Target: Imm61 family immunity protein, from Mycolicibacterium (the sequence may be one domain of it): MVNAAPILSRTCAGWANTAGFTVDTYDDVTTLRPTTRGGATSWYQIRDRGRGRVELTEIDADGSECSELFAAGMDVLERYIIGMFVL
Starting binder, a 90-residue minibinder and the first working design: SEEEEKVEKLAKKVIEKLKKLIKKKKKDITEEEVRKIIKKVMKEFKVEVSNENIYIKVFISVAKFLLDYYKAKGNPYKVSKLEQFLKLVA

In silico complex, binder last:
């Protein structure tokens, strides 16, 4: 059974949008994709990994994936994401 | 508590390193640079860099320092974003 995609709060999605990322939820993943305005070349994926855990992965321009954060819940993960976009 | 003291020591060390970097650098400090310094200091203090709760608490302390810094520098955009961040996560 595939876990449902974690949904970002409106607040966190807004921070991502302001930082130059679009937020799309499809199937089992929420994707933060850079816009041309933002200048970023990496994008991010958020997945529910079961047992109350969520994972943020970074995908760089060549398609290499790296686990950025493996968190005990969406509250912690969203605080991390907002911090990524505050400066 | 023991964790709170550890967070305070880590934040103090990170802020010391940030002050040195800010003096050398002509461009604004980035979130990536802050993140790298926090993780480096956590490693120096034998704290697992994967400890997201300690990381976030240290980052909040650093954000408070940066808020004062940007208030003094007169950068209202950074001040507004840092105030919004602290309101959300504090």
């Amino acid at each position: 059974m595939v876990n449902a995609a974690p949904i970002l709060s409106r607040t966190c999605a807004g921070w991502a949008n302001t930082a130059g990322f679009t937020v799309d939820t499809y199937d089992d993943v929420t994707t933060l994709r850079p816009t041309t305005r933002g200048g970023a070349t990496s994008w991010y994926q958020i997945r529910d990994r079961g047992r109350g855990r969520v994972e943020l992965t970074e995908i760089d321009a060549d398609g290499s994936e790296c686990s950025e954060l493996f968190a005990a819940g969406m509250d912690v993960l969203e605080r991390y994401i907002i911090g990524m976009f505050v400066l | 508590s023991e964790e709170e003291e550890k967070v305070e020591k880590l934040a103090k060390k990170v802020i010391e390193k940030l002050k040195k970097l800010i003096k050398k650098k002509k461009k604004d400090i980035t979130e990536e640079e802050v993140r790298k310094i926090i993780k480096k200091v956590m490693k120096e203090f034998k704290v697992e860099v994967s400890n997201e709760n300690i990381y976030i608490k240290v980052f909040i302390s650093v954000a408070k320092f940066l808020l004062d810094y940007y208030k003094a520098k007169g950068n209202p955009y950074k001040v507004s974003k840092l105030e919004q961040f602290l309101k959300l996560v504090a």
The structures and binding effects described here are believable, but all of them were computed and none was measured.

Trial 1 combined four mutations in the binder: p.Glu31Pro in helix 2, p.Ile56His and p.Phe59Leu in helix 3, and p.Phe85Trp in helix 4. The set was computed to be strongly unfavorable, so the working design stayed as it was. In that design, Glu31 lay against the target's Met84 and Leu87, Ile56 against Val76, Phe59 against Gly83 and Val86, and Phe85 against Ile82, Gly83 and Val86. The variant could not be placed reliably on the target, so its new contacts are unknown. Proline's tendency to disrupt helices may have contributed, but the four changes cannot be separated.

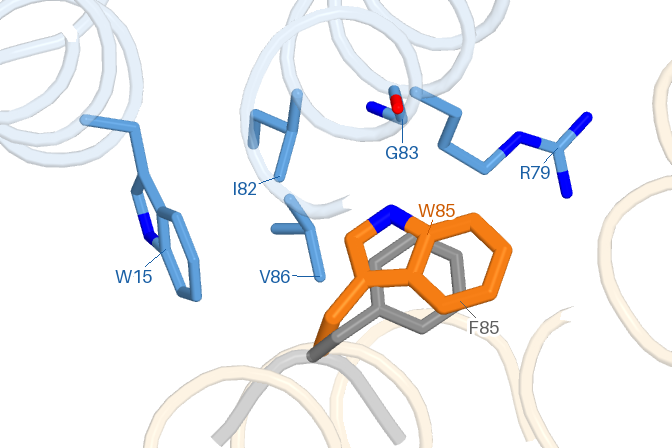
Close-up of p.Phe85Trp, with the old side chain in gray, the new one in orange and the target's Trp15, Arg79, Ile82, Gly83 and Val86 in blue. Throughout, dashed lines are the polar contacts of just the one model drawn; a bond that most other predictions lack is treated as absent in the text.

Trial 2 tested p.Gln84Arg alone, in binder helix 4. It was predicted to leave binding about where it was, and the mutation was not adopted. Gln84 had rested on the target's Trp15, and Arg84 did the same. Elsewhere, the binder's Lys39 gained a hydrogen bond to the target's Tyr80. The long arginine side chain probably just replaced one contact with a similar one.

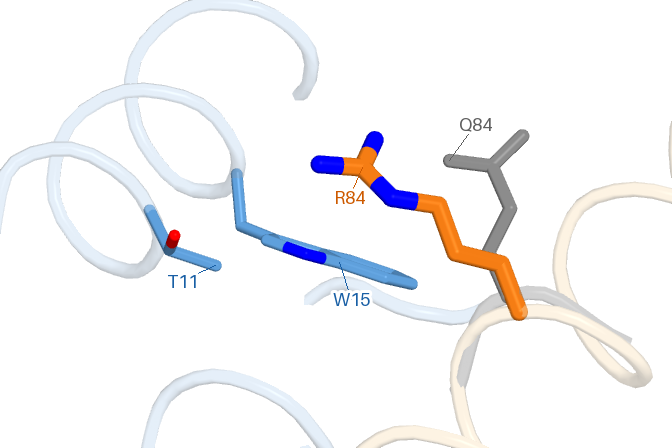
Close-up of p.Gln84Arg beside the target's Thr11 and Trp15.

Trial 3 joined p.Glu31Tyr and p.Val34Trp in helix 2 with p.Phe59Ser in helix 3 and p.Leu88Tyr in helix 4. The result was a poorer predicted binder than the working design, which was kept. Val34 had made only slight contact with the target's Leu87, while Leu88 had sat on Thr11 and Trp15. No dependable pose emerged for the variant. Serine is much smaller and more polar than phenylalanine, so lost packing on Gly83 and Val86 is one possible cause among the four mutations.

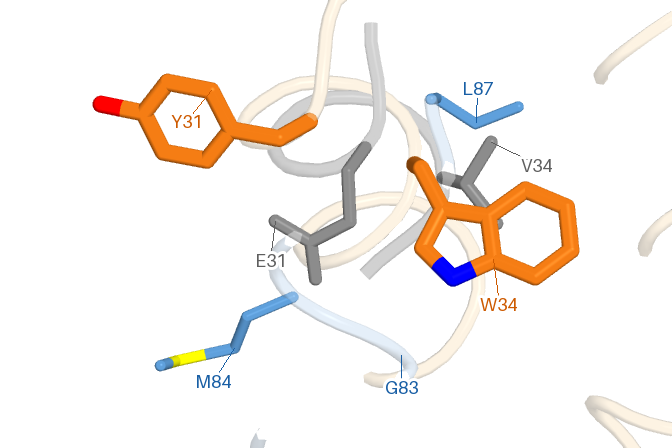
Close-up of p.Glu31Tyr and p.Val34Trp, with the variant laid onto the earlier design's pose, near the target's Gly83, Met84 and Leu87.

Trial 4 paired p.Arg35Gln in helix 2 with p.Phe59Val in helix 3. Together they were predicted to impair binding, and neither was carried forward. Arg35 had formed a salt bridge with the target's Glu68. Glutamine has no charge and could not keep that bridge, which may explain part of the loss. Valine also offered less bulk than Phe59, and the uncertain pose leaves the two effects tangled.

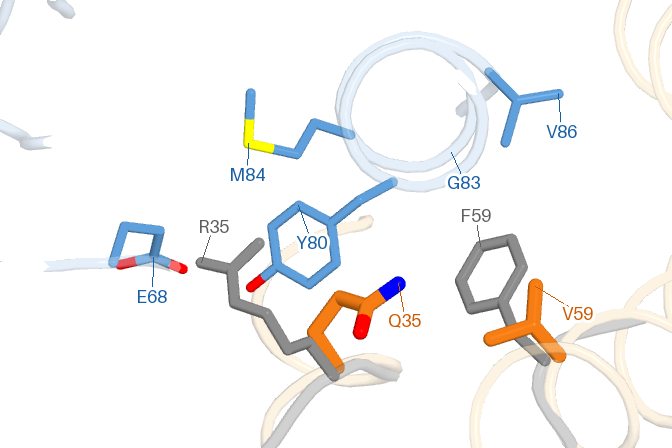
Close-up of p.Arg35Gln and p.Phe59Val, with the variant laid onto the earlier design's pose, near the target's Glu68, Tyr80, Gly83, Met84 and Val86.

Trial 5 brought together p.Arg35Asp, p.Phe59Asn, p.Leu82Glu and p.Phe85Trp. It was expected to be a much weaker binder, and the working design did not change. Leu82, in helix 4, had packed against the target's Val86, next to the surface covered by Phe85. The modelled complex was too uncertain to show what replaced these contacts. Aspartate would put a negative charge where Arg35 had met the negative Glu68, a likely source of repulsion, though not necessarily the main fault.

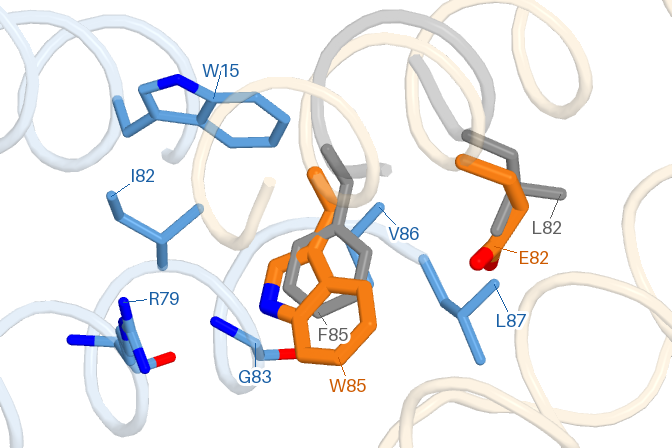
Close-up of p.Phe85Trp and p.Leu82Glu, with the variant laid onto the earlier design's pose, near the target's Trp15, Arg79, Ile82, Gly83, Val86 and Leu87.

Trial 6 changed p.Arg35Asn in helix 2 and p.Leu88Arg in helix 4. The pair was expected to hurt binding badly, and the working design stood. Asparagine could not replace the charge that Arg35 offered to Glu68. At the other site, a charged side chain took the place of the greasy Leu88, which had covered the target's Thr11 and Trp15. Either loss could matter; without a trustworthy pose, they cannot be ranked.

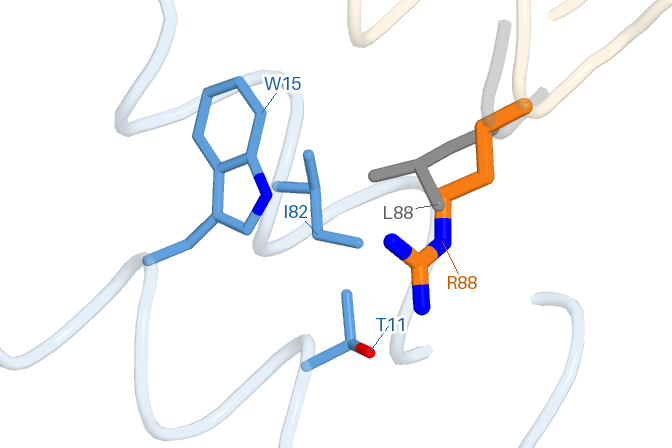
Close-up of p.Leu88Arg, with the variant laid onto the earlier design's pose, near the target's Thr11, Trp15 and Ile82.

Trial 7 set p.Glu31Phe in helix 2 beside p.Phe85Lys in helix 4. Binding was predicted to be greatly impaired, so both mutations were dropped. Phe85 had lain on the target's Ile82, Gly83 and Val86, a largely nonpolar patch. Lysine is charged and lacks an aromatic ring, so it probably suited that patch poorly. The variant's position on the target was unclear, and the share due to Phe31 is unknown.

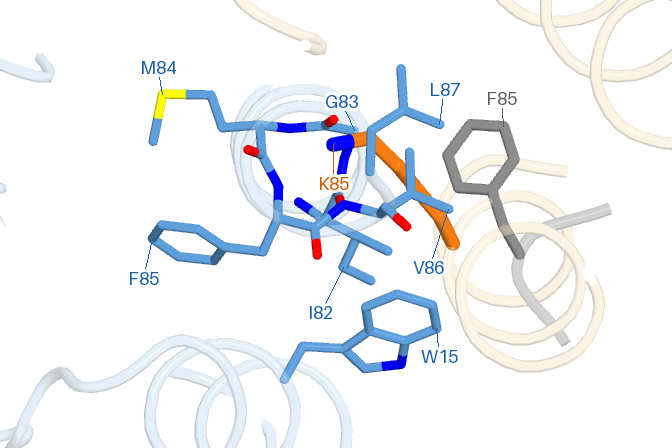
Close-up of p.Phe85Lys, with the variant laid onto the earlier design's pose, near the target's Trp15, Ile82, Gly83, Met84, Phe85, Val86 and Leu87.

Trial 8 kept Phe85 and instead combined p.Glu31Phe with p.Phe59Asn. This was a far poorer predicted binder than the working design, which remained in place. Glu31 had touched the target's Met84 and Leu87, and Phe59 had covered Gly83 and Val86. Asparagine is smaller and more polar than phenylalanine, which may have weakened the second contact. The model did not settle on a pose that could test this.

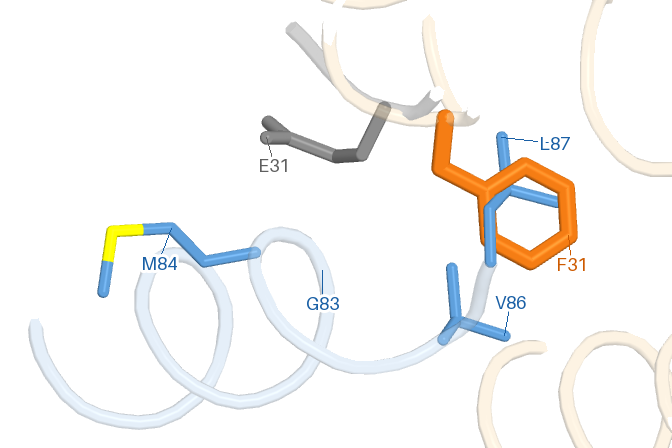
Close-up of p.Glu31Phe, with the variant laid onto the earlier design's pose, near the target's Gly83, Met84, Val86 and Leu87.

Trial 9 isolated position 31 with p.Glu31Leu. On its own the mutation was computed to be highly unfavorable, and Glu31 was retained. This is surprising, because a greasy leucine might seem a natural neighbor for the target's Met84 and Leu87, where Glu31 had packed. No firm pose was obtained, and the known contacts do not explain the result.

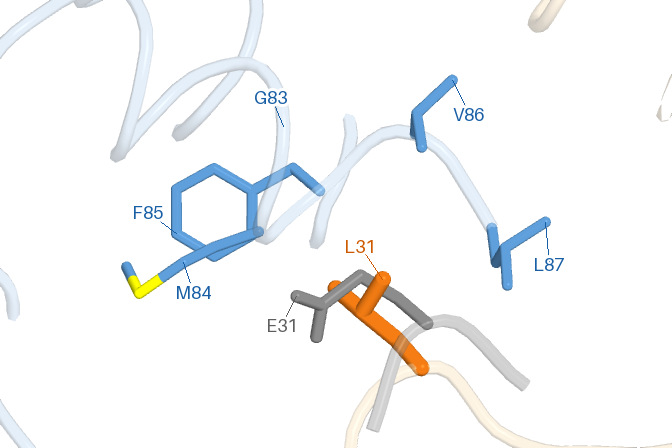
Close-up of p.Glu31Leu near the target's Gly83, Met84, Phe85, Val86 and Leu87.

Trial 10 made one change in helix 3, p.Glu52Ala. It was expected to be a much stronger binder, and it became the new working design. Glu52 had packed on the target's Val76; Ala52 packed on Leu69 and Ala71 instead. Around it, the binder's Lys39 gained a salt bridge with the target's Glu58, Val34 reached Leu87, and Arg35 exchanged its salt bridge with Glu68 for packing on Met84. Contacts from Glu31 to Met84 and from Phe59 to Val86 were lost. A small, uncharged side chain probably suited the nonpolar Leu69 and Ala71 better.

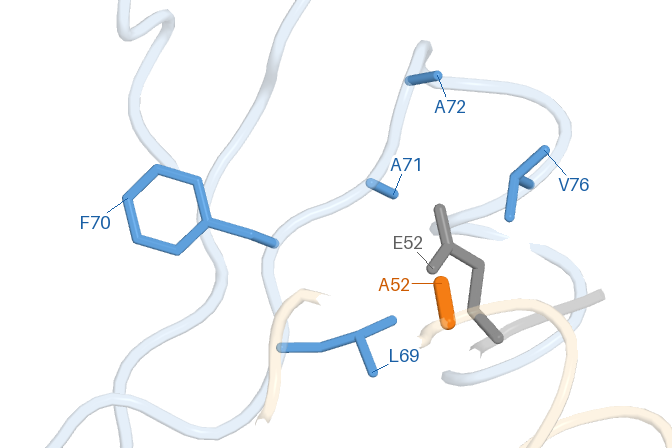
Close-up of p.Glu52Ala near the target's Leu69, Phe70, Ala71, Ala72 and Val76.

Trial 11 added p.Glu32Tyr, p.Lys39Val, p.Ala63Asn and p.Phe85Tyr to the Ala52 design. The combination was predicted to impair binding severely, and none of it was kept. Lys39, in helix 2, had bridged the target's Glu58 and Glu68; Val39 had no steady contact. Tyr85 kept the packing of Phe85 and gained a hydrogen bond to the backbone of Arg79, while Tyr32 found no steady partner and Asn63 made only slight contacts. Arg35 regained its salt bridge with Glu68, yet the outcome was still poor. Losing lysine's positive charge beside two acids is a plausible reason.

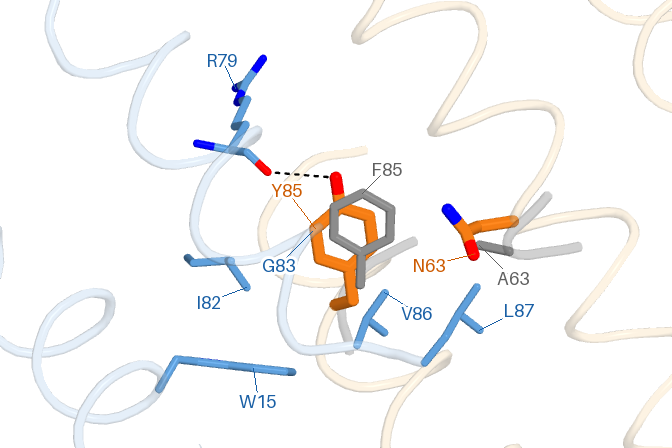
Close-up of p.Phe85Tyr and p.Ala63Asn near the target's Trp15, Arg79, Ile82, Gly83, Val86 and Leu87.

Trial 12 tested p.Val49Ala, in the loop before helix 3, with p.Phe85Asp in helix 4. The pair was expected to be a far weaker binder, leaving the Ala52 design in place. Val49 had packed on the target's Ser67, Glu68 and Leu69, and its backbone had bonded with that of Phe70. Aspartate brought a negative charge to the mostly nonpolar surface under Phe85, a probable mismatch. The variant's pose was not dependable, and the effect of Ala49 remains hidden.

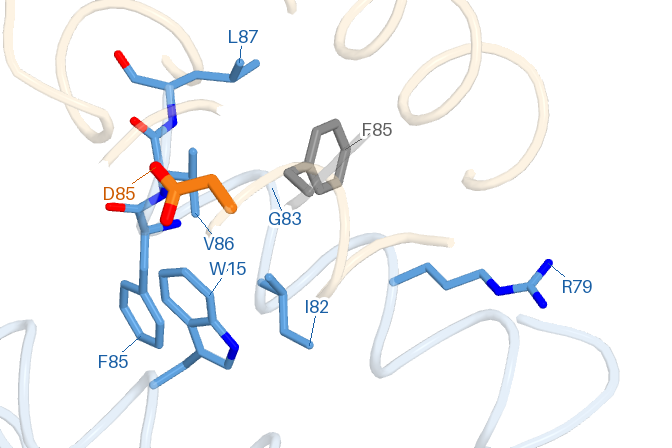
Close-up of p.Phe85Asp, with the variant laid onto the earlier design's pose, near the target's Trp15, Arg79, Ile82, Gly83, Phe85, Val86 and Leu87.

Trial 13 placed p.Val34Thr in helix 2 and p.Tyr55His in helix 3. Together they were expected to help, and both were carried into the new working design. Thr34 still packed on the target's Leu87, as Val34 had, but its side chain also formed a hydrogen bond to the backbone of Leu87. His55 kept the contacts of Tyr55 with Leu69 and Tyr80. Threonine's hydroxyl group offers a likely reason for the gain, although the contribution of His55 was not isolated.

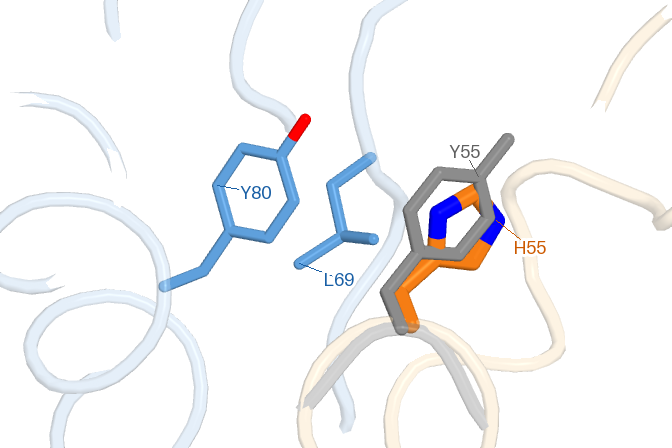
Close-up of p.Tyr55His beside the target's Leu69 and Tyr80.

Trial 14 changed two positions in helix 3, p.Ala52Leu and p.Phe59Leu. The resulting protein was a much poorer predicted binder, and the working design kept Ala52 and Phe59. Leu52 touched more of the target than Ala52 had, adding Val76, Leu77 and Tyr80 to Leu69 and Ala71. Leu59 kept the contacts with Tyr80, Gly83 and Leu87. Meanwhile, Lys39 lost its salt bridge with Glu68, and Val49 lost Ser67. The larger leucine may have fitted less well at position 52, but Leu59 could also have contributed.

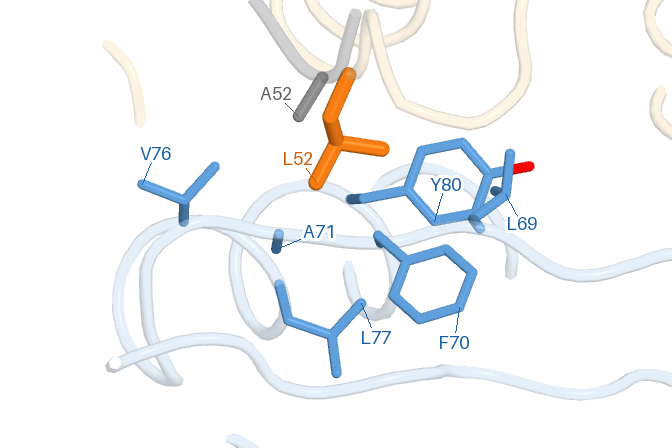
Close-up of p.Ala52Leu near the target's Leu69, Phe70, Ala71, Val76, Leu77 and Tyr80.

Trial 15 joined p.Thr34Ile, p.Lys39Arg, p.Ser50Val and p.His55Val. The set was computed to be very unfavorable, and all four were left out. Ile34 still packed on the target's Leu87 but lost the hydrogen bond made by Thr34, as expected for a side chain without a polar group. Arg39, though positively charged, made no salt bridge and only brushed Tyr44. Val55 lost Leu69, and the neighboring Val49 lost its backbone bond with Phe70. The blame cannot be divided among them.

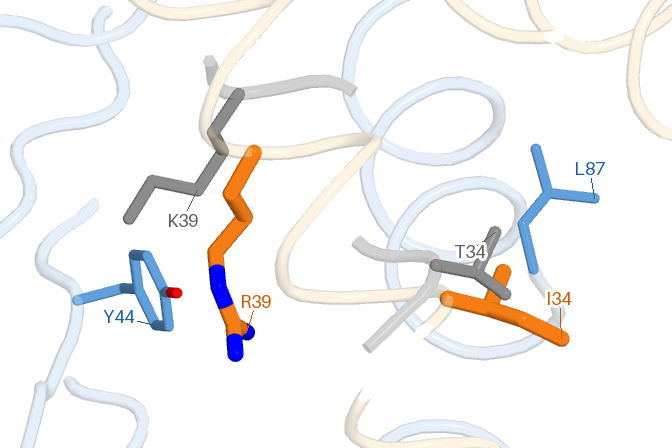
Close-up of p.Lys39Arg and p.Thr34Ile, with the old binder laid onto the new pose, near the target's Tyr44 and Leu87.

Trial 16 grouped p.Lys39Phe, p.Phe59Trp, p.Leu82Met and p.Phe85Tyr. It was predicted to impair binding by a wide margin, and the working design was unchanged. Lys39 had paired with the target's Glu58 and Glu68, a role that uncharged phenylalanine cannot fill. That is one likely cause. Trp59, Met82 and Tyr85 changed the packing surface at the same time, and no reliable pose showed how they sat.

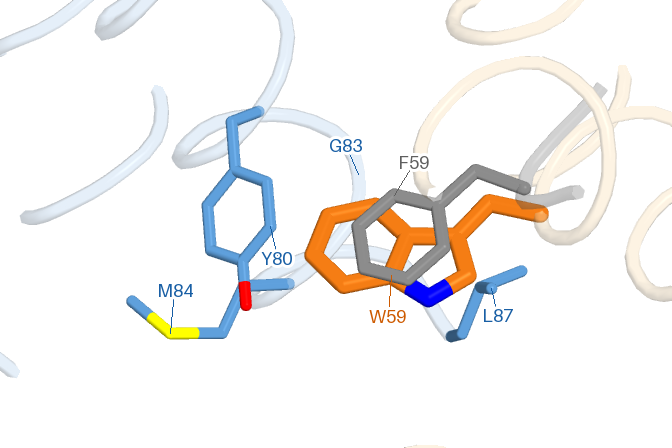
Close-up of p.Phe59Trp near the target's Tyr80, Gly83, Met84 and Leu87.

Trial 17 combined p.Lys27Gln, p.Phe59Gln, p.Gln84Arg and p.Phe85Tyr. The result was a better predicted binder, and all four mutations entered the working design. Gln59 kept the packing of Phe59 on the target's Tyr80, Gly83 and Leu87, and its side chain added a hydrogen bond to the backbone of Tyr80. Tyr85 held the old contacts and also reached Leu87. Arg84 stayed on Trp15, position 27 had no steady contact before or after, and the backbone of the binder's Val89 gained a hydrogen bond to Arg79. Glutamine's polar side chain may have helped, but the gain belongs to the group.

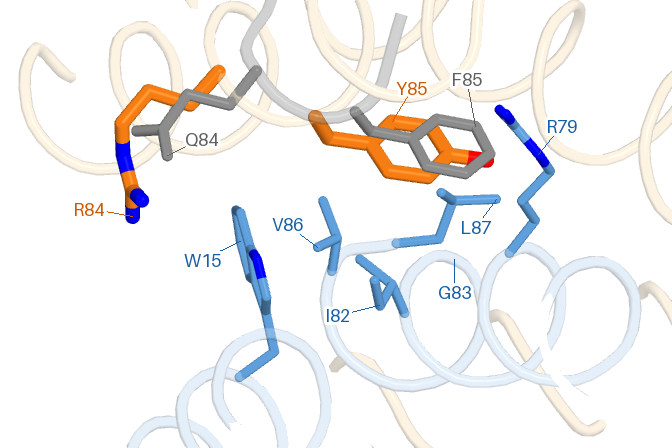
Close-up of p.Phe85Tyr and p.Gln84Arg near the target's Trp15, Arg79, Ile82, Gly83, Val86 and Leu87.

Trial 18 introduced p.Gln59Met in helix 3 and p.Lys81Tyr in helix 4. The pair was a poorer predicted binder, so Gln59 and Lys81 stayed. Met59 kept its neighbors and added the target's Met84, but lost the hydrogen bond to the backbone of Tyr80. Tyr81 still packed on Trp15 and Val86 and also touched Thr18. Methionine cannot replace glutamine's polar group, which may explain the decline despite the added packing; the effect of Tyr81 is unresolved.

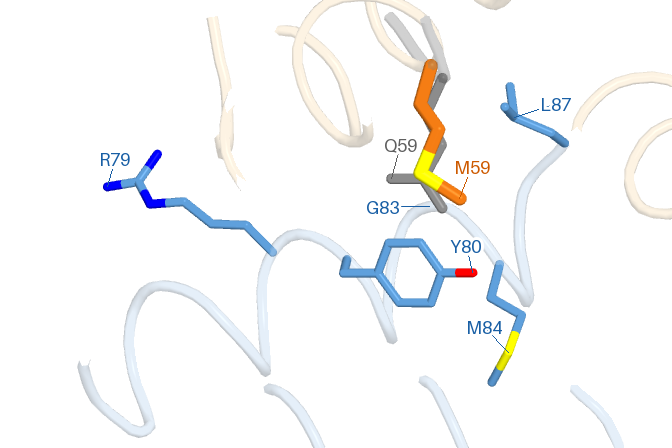
Close-up of p.Gln59Met near the target's Arg79, Tyr80, Gly83, Met84 and Leu87.

The best design overall was the one from trial 17, computed to be far better than the starting binder. It carried p.Lys27Gln, p.Val34Thr, p.Glu52Ala, p.Tyr55His, p.Phe59Gln, p.Gln84Arg and p.Phe85Tyr.
Final binder: SEEEEKVEKLAKKVIEKLKKLIKKKKQDITEEETRKIIKKVMKEFKVEVSNANIHIKVQISVAKFLLDYYKAKGNPYKVSKLERYLKLVA

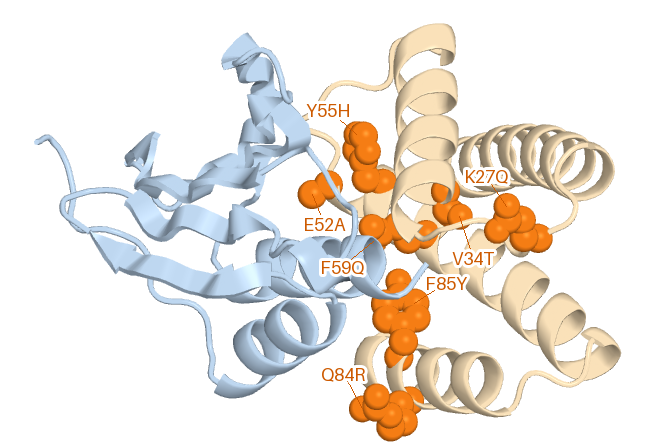
The whole final complex, with the target in pale blue, the binder in pale orange and the side chains that differ from the start shown as orange spheres.

The predictions favored a binder that covered the target's nonpolar surface while meeting its exposed polar groups. Position 52 gave the clearest lesson: alanine alone brought a large predicted gain over glutamate, while leucine failed in company with another mutation. Position 31 favored keeping glutamate, since leucine alone was strongly unfavorable, for reasons the contacts did not reveal.

Position 39 appeared to need lysine, facing the target's Glu58 and Glu68; valine, arginine and phenylalanine all appeared in losing sets. At position 34, threonine could both pack on Leu87 and bond to its backbone. Position 59 favored glutamine, which combined packing with a hydrogen bond to the backbone of Tyr80, though its benefit was never isolated.

On helix 4, position 85 favored an aromatic side chain over Ile82, Gly83 and Val86. Tyrosine fitted the best design but also appeared in two losing sets, and tryptophan appeared only in losing ones, so an aromatic ring was not enough by itself. Leucine was worth keeping at positions 82 and 88, and valine at 49, since every set that replaced them did worse. The main things to avoid were charge on the nonpolar patch beneath position 85, loss of the lysine facing the two acids, and extra bulk at position 52. More contact did not always mean stronger predicted binding.